Mutating a helical minibinder against an ArsR-type protein

The target was an HTH arsR-type domain-containing protein from Actinomycetota.

Target sequence: MHALDILGDPVRRRLVEVLAQGPQPAGALVDLVGGEFAISQPAISRHLRLLRENGFADADIDGTRRIYHLRADGLDAAAAYLERLRSPMSQRLDALHTEIARGRSSRRREAAVAEPDHEAAASGIPITPAQEAS

Starting binder: SKEEEDKEKAKEELKEQEEKLELALNLYKEGEISADEASILIVLIAAQAGYFISKVSNSEELKKKARKNYEKYKEKLKKLQ

Predicted complex (target, then binder):
């Protein structure tokens, strides 16, 4: 997912968080986010450029200031991903089909069927003897 | 009035934001998405809501509520890891 590539960086995530609260002058973003991450103004400017080039942010000139704001293109990536997810019945049907055909996936789901199977991974004991043994 | 209509639209967006945040968290719980994917979705859902509220209303109250919802779900995800 395009958004996952760009927002994999915590600084860029933080910039998006701040801009979600409203437009901000470039200097305010440098002061706030640069201060939080202890990174330079050129580094923040590079992150802002990447956000702009990839459709998450844009800048308008207001007198002598560059004002950044979120851009719909990047936010549309979230909407597109959520659109795939907005059919929870389709996903529940897929999960049901997986349960029926679970011979293929039961190796990974064996512990999950027993619930807190993190602990039960100690052995193939059916119910939760590992939990009881702890 | 137009102002009241816009404020109601912003309130509806807050409700939709929370529903989408809950969906993202549940998809993580169900193993459908990774923790990184859930974290990114939570940020994007919050940003979309904040963008809409800022465009439709000058309500600092509603923007603050959107931020609180984001922080709540960010923390919920952290605790599940």
């Amino acid at each position: 997912m395009h958004a996952l590539d760009i927002l994999g960086d915590p600084v860029r995530r933080r910039l998006v968080e701040v801009l979600a609260q409203g437009p901000q002058p470039a200097g305010a973003l440098v002061d706030l986010v640069g201060g939080e991450f202890a990174i330079s103004q050129p580094a923040i400017s590079r992150h802002l450029r990447l956000l702009r080039e990839n459709g998450f942010a844009d800048a308008d000139i207001d007198g002598t200031r560059r004002i950044y704001h979120l851009r719909a293109d990047g936010l549309d990536a979230a909407a597109a991903y959520l659109e795939r997810l907005r059919s929870p019945m389709s996903q529940r049907l897929d999960a049901l089909h997986t349960e029926i055909a679970r011979g293929r996936s039961s190796r990974r789901r064996e512990a999950a069927v027993a619930e807190p199977d993190h602990e039960a991974a100690a052995s193939g004991i059916p119910i939760t003897p590992a939990q009881e043994a702890s | 009035s137009k102002e009241e209509e816009d404020k109601e639209k912003a309130k509806e967006e807050l409700k939709e934001q929370e529903e989408k945040l809950e969906l993202a968290l549940n998809l993580y719980k169900e193993g459908e998405i990774s923790a990184d994917e859930a974290s990114i979705l939570i940020v994007l859902i919050a940003a979309q809501a904040g963008y809409f509220i800022s465009k439709v209303s000058n309500s600092e109250e509603l923007k603050k509520k959107a931020r609180k919802n984001y922080e709540k779900y960010k923390e919920k995800l952290k605790k599940l890891q």

All structures and binding effects described here came from computation rather than measurement.

The first design, Ile33→Arg, gave a predicted loss against the starting binder, which remained the reference. This loop isoleucine had made no lasting contact with the target, and with arginine the binder could not be placed reliably, so the contacts offered no explanation.

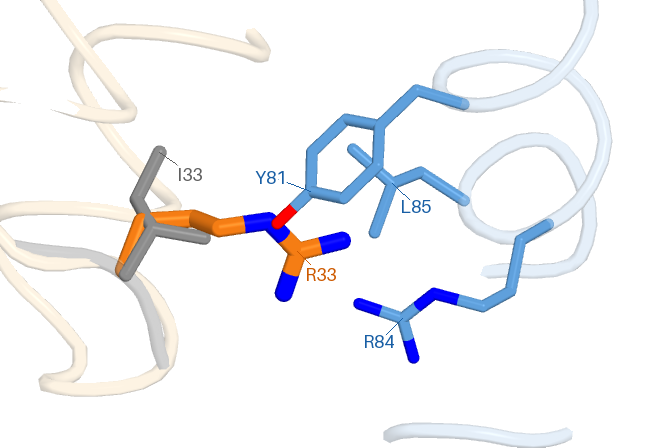
Ile33→Arg overlaid on the earlier pose near target Tyr81, Arg84 and Leu85, with the old side chain gray, the new one orange and target residues blue. Throughout, dashed lines are the polar contacts of just the one model drawn; the text counts only contacts that most of the models share.

Glu37→Ser + Lys63→Pro also brought a predicted loss. Glu37, in the binder's second helix, had rested against target Leu4, while Lys63, in the third, had grazed target Gln21. The mutant's placement was uncertain. Serine may have been too short to reach Leu4, or proline may have disrupted its helix.

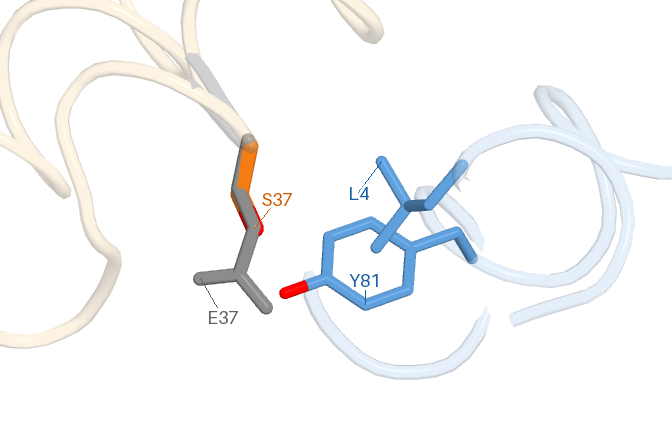
Glu37→Ser overlaid on the earlier pose beside target Leu4 and Tyr81.

Leu44→Ala + Arg67→Asn produced a large predicted gain and became the reference. Leu44, in the second helix, had pressed against target Leu7, Phe56 and Ala78, whereas alanine only brushed Leu7, Leu75 and Ala78. In the third helix, Asn67 formed a hydrogen bond with target Gln21, which arginine had merely skimmed. The binder repositioned, bringing its Leu23 against target Leu82. Less bulk may have let the helix seat better, and two amides make natural hydrogen-bond partners, but the mutations' contributions could not be separated.

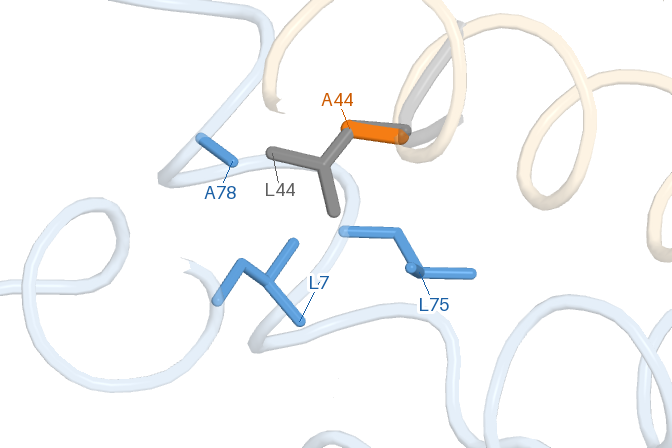
Leu44→Ala by target Leu7, Leu75 and Ala78, with the old binder overlaid on the new pose.

Lys55→Asn left predicted binding essentially unchanged and was not kept. Neither residue engaged the target consistently from this second-helix position. The binder moved and its Tyr51 met target Arg71, to no evident benefit.

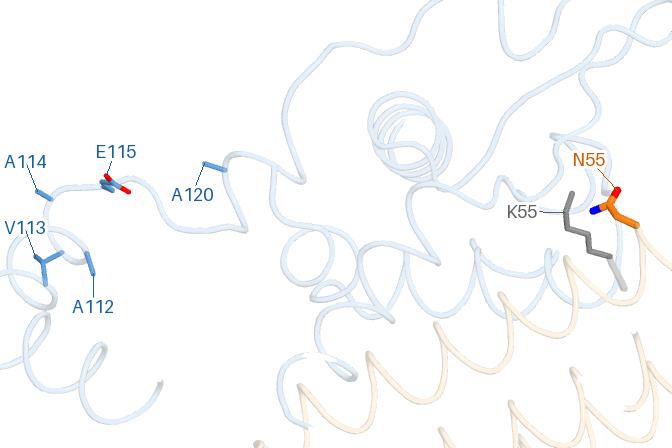
Lys55→Asn with target Ala112, Val113, Ala114, Glu115 and Ala120.

With Ser54→Arg came a predicted gain, and this design took over as the reference. Serine had made no persistent contact, but arginine reached from the second helix to Gly22 in a target loop. Its length probably let it bridge a gap that serine could not. The gain came despite binder Glu71 now lying near the similarly charged target Glu17.

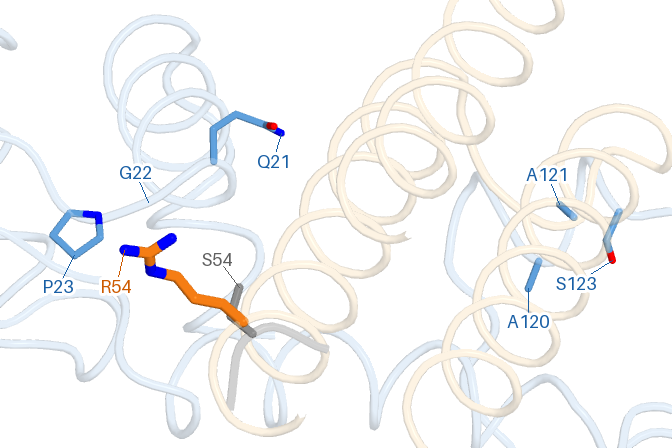
Ser54→Arg near target Gln21, Gly22 and Pro23.

Glu13→Met was neutral in the prediction, and the reference stood. This first-helix position lay away from the target with either side chain, so the added hydrophobic surface had no partner there.

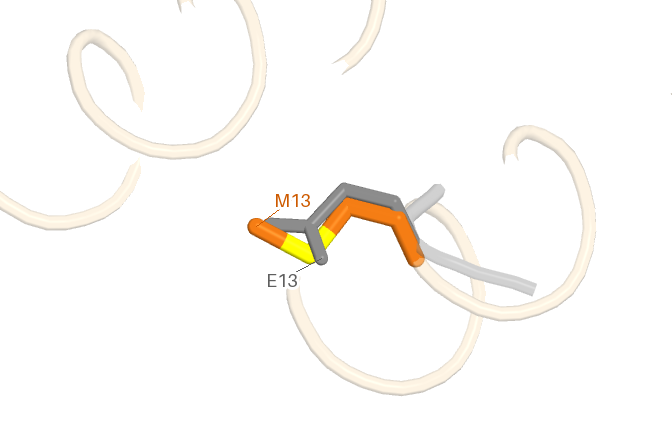
Glu13→Met, with no target residue near enough to draw.

Lys20→Val + Leu23→Ile caused a large predicted loss. From the first helix, Lys20 had lain against target Leu82, and Leu23 against Leu82 and Arg86. Neither replacement held those contacts, and as the binder shifted, its Tyr51 left target Leu70. Valine and isoleucine branch close to the backbone, and perhaps lacked the reach or shape for this patch, though either mutation could have done most of the damage.

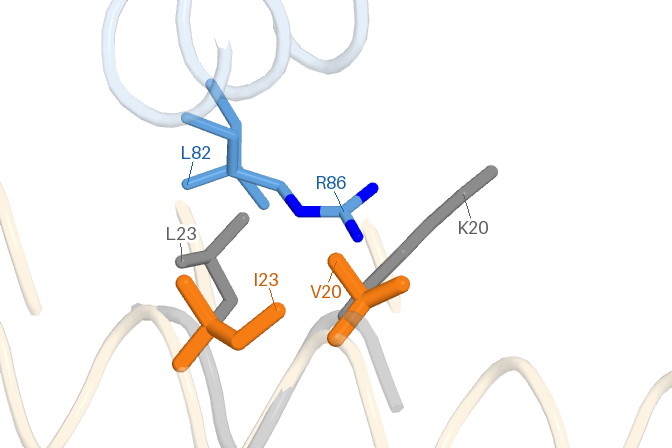
Lys20→Val + Leu23→Ile beside target Leu82 and Arg86.

Gly50→Ile yielded a predicted gain and was carried forward in a new reference. Glycine, in the second helix, had scarcely met target Ala20, while isoleucine sat firmly against it, plausibly filling an empty space with nonpolar surface. Binder Gln48 also gained contact with target Leu75, and the close approach of binder Glu71 to target Glu17 disappeared, although binder Val43 let go of target Val16.

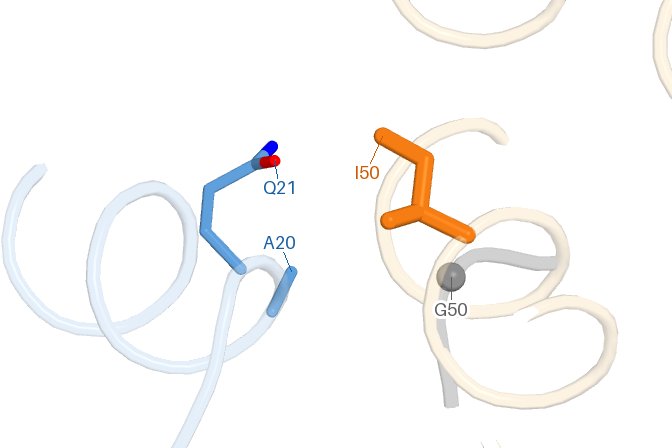
Gly50→Ile next to target Ala20 and Gln21.

Lys64→Asn made no appreciable predicted difference and was set aside. The binding geometry moved, but neither side chain at this third-helix position had a regular partner on the target.

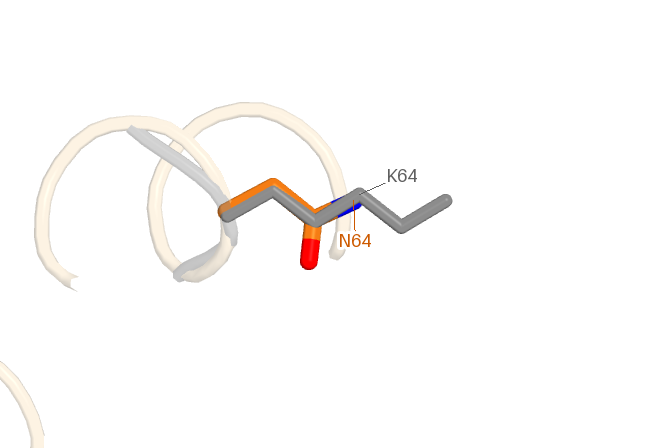
Lys64→Asn, with the old binder overlaid on the new pose and no target residue in range.

For Ala44→Leu + Tyr51→Leu, the result was a large predicted loss. The restored Leu44 made fuller contact than alanine with target Leu7, Leu75 and Ala78, and binder Val43 regained target Val16 as the complex rearranged. Further along the helix, however, Tyr51 had covered target Leu70 and Ala72, and leucine only glanced off these and Leu75. Losing the broad ring, crowding position 44, or both could have been responsible. More contact at one position did not ensure a better design.

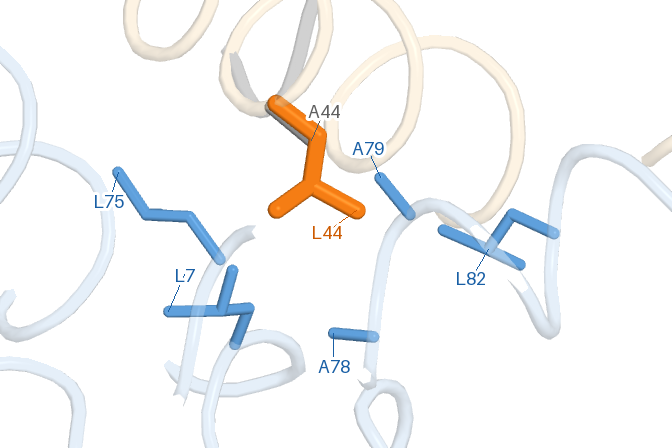
Ala44→Leu among target Leu7, Leu75, Ala78, Ala79 and Leu82, with the old binder overlaid on the new pose.

Ala24→Leu gave neither a predicted gain nor a loss, and alanine stayed. The larger first-helix side chain still only skirted target Leu82. In the adjusted complex, binder Lys63 hydrogen-bonded to the backbone of target Gln21 while binder Leu41 lost Leu82, changes that may have offset each other.

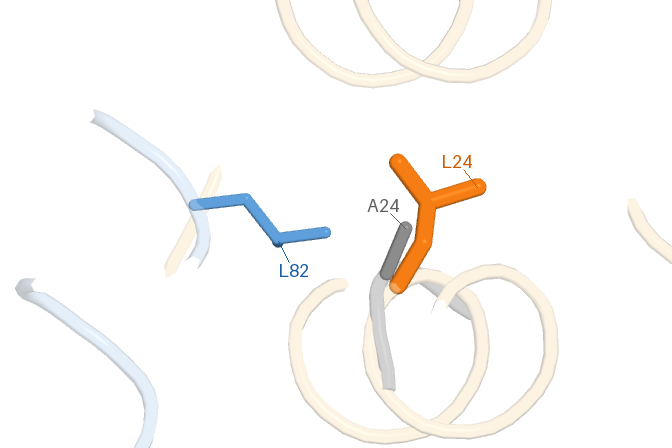
Ala24→Leu near target Leu82, with the old binder overlaid on the new pose.

After Gln48→Tyr, predicted binding was much the same, and so the reference held. Glutamine, in the second helix, had leaned on target Leu75 and hydrogen-bonded to Asp76. Tyrosine kept Leu75 and added Ala72 but gave up the hydrogen bond, and binder Tyr51 lost Ala72 as the binder moved. This looked like an even trade.

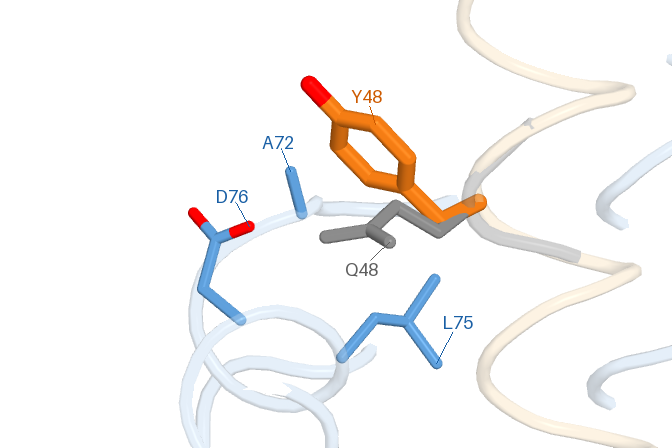
Gln48→Tyr by target Ala72, Leu75 and Asp76, with the old binder overlaid on the new pose.

Ile45→Val had little predicted effect and was not adopted. Isoleucine had fitted against target Ala79 and Leu82, while the shorter valine kept just a light touch on Leu82. The binder resettled, with its Ala24 gaining Leu82 and its Lys20 losing it. The patch apparently tolerated some exchange among its nonpolar partners.

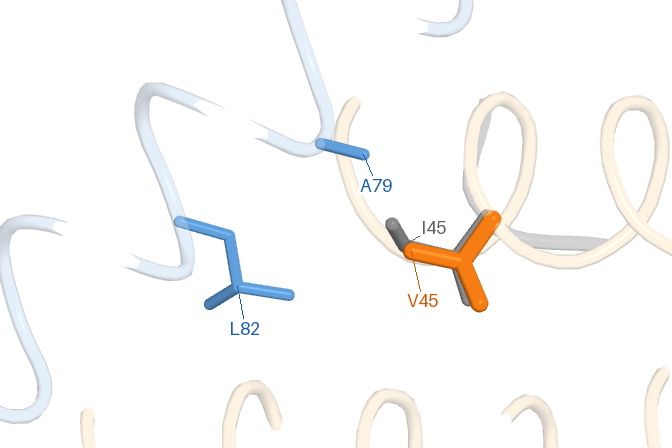
Ile45→Val beside target Ala79 and Leu82.

A predicted loss followed Leu23→Ala + Ile50→Val. In a shifted complex, Ala23 retained leucine's contact with target Arg86 but not with Leu82, whereas Val50 still met target Ala20 as isoleucine had. The contacts pointed toward position 23, although both mutations removed hydrophobic surface and neither was tested alone.

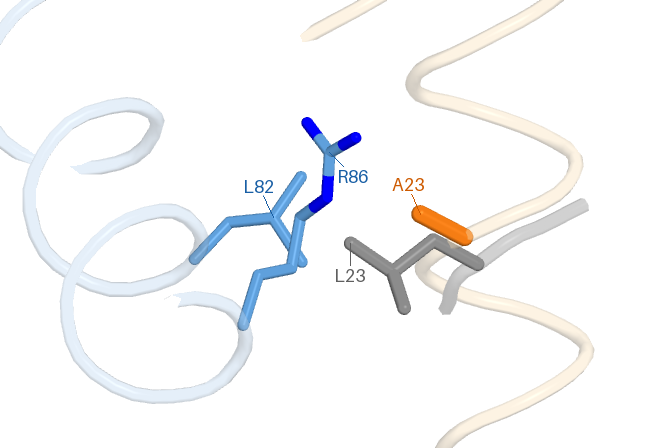
Leu23→Ala near target Leu82 and Arg86.

Ile33→Pro + Arg54→Glu led to a large predicted loss. In the binder's loop, proline actually made closer contact with target Leu85 than isoleucine had. Arg54, though, had by now been hydrogen-bonding to the backbone of target Ala20 and lying along Gln21, and glutamate only brushed Ala20 and Pro23. The binder also moved, and its Lys20 came off target Leu82. Glutamate is shorter and cannot donate a hydrogen bond to a backbone carbonyl, a likely cause, though proline's effect on the loop could not be excluded.

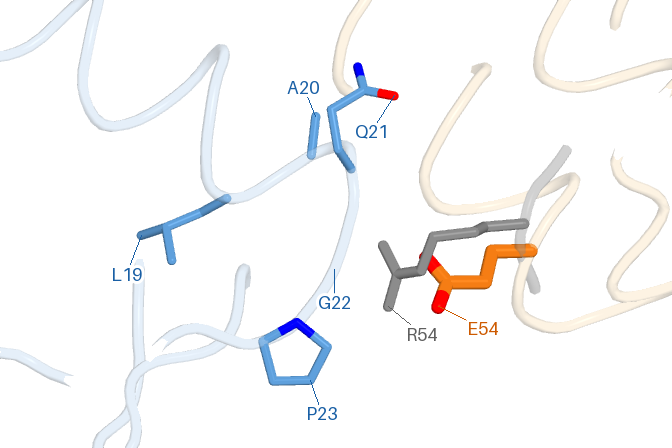
Arg54→Glu beside target Leu19, Ala20, Gln21, Gly22 and Pro23.

Leu23→Ala + Ala44→Tyr resulted in a large predicted loss. Leu23 had engaged target Leu82 and Arg86, and Ala44 had sat lightly by target Leu7, Leu75 and Ala78, but no dependable binding geometry emerged for the mutant. A ring may have been too bulky at position 44, on top of the shortened side chain at 23.

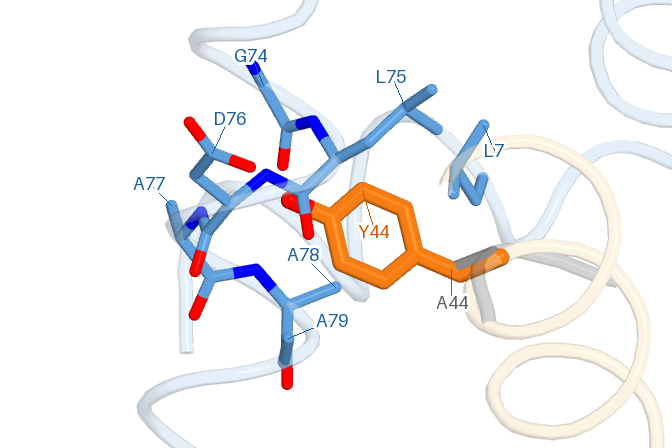
Ala44→Tyr overlaid on the earlier pose near target Leu7, Leu75, Ala78 and Ala79.

The best design overall carried Leu44→Ala + Gly50→Ile + Ser54→Arg + Arg67→Asn. It showed a large predicted gain over the start, with a confidently modelled interface.

Final binder: SKEEEDKEKAKEELKEQEEKLELALNLYKEGEISADEASILIVAIAAQAIYFIRKVSNSEELKKKANKNYEKYKEKLKKLQ

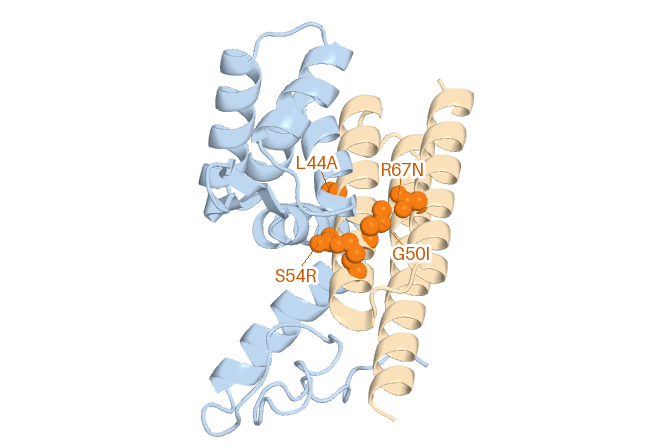
The final complex, with the target pale blue, the binder pale orange and the side chains changed from the start as orange spheres.

For this target, the predictions favored a largely nonpolar face built around the binder's second helix. Binder Ile40 and Val43 met target Arg13, with Ile40 also covering Leu4, Leu7 and Gly8, while binder Leu41, Ile45 and Ala47 lined the target helix spanning Leu75 to Leu82. From the first helix, binder Lys20, Leu23 and Leu27 added cover over target Leu82, Leu85 and Arg86. Isoleucine at binder position 50 suited target Ala20, and valine was tolerated at 45. Paired mutations suggested, less firmly, keeping a small residue at 44, leucine at 23 and an aromatic ring at 51, over target Leu70 and Ala72.

At the polar edge, the predictions favored a long hydrogen-bond donor at binder position 54, where arginine reached the backbone of target Ala20. Binder Asn67 and Tyr70 bonded to target Gln21 and Glu17 respectively, and binder Gln48 to target Asp76, although tyrosine served about as well at 48. Changes at the noncontacting positions 13, 55 and 64 offered nothing. The predictions disfavored arginine at 33 and, with the caution due to paired mutations, bulk at 44, shortened or β-branched residues at 20 and 23, glutamate at 54, and serine at 37 with proline in the third helix.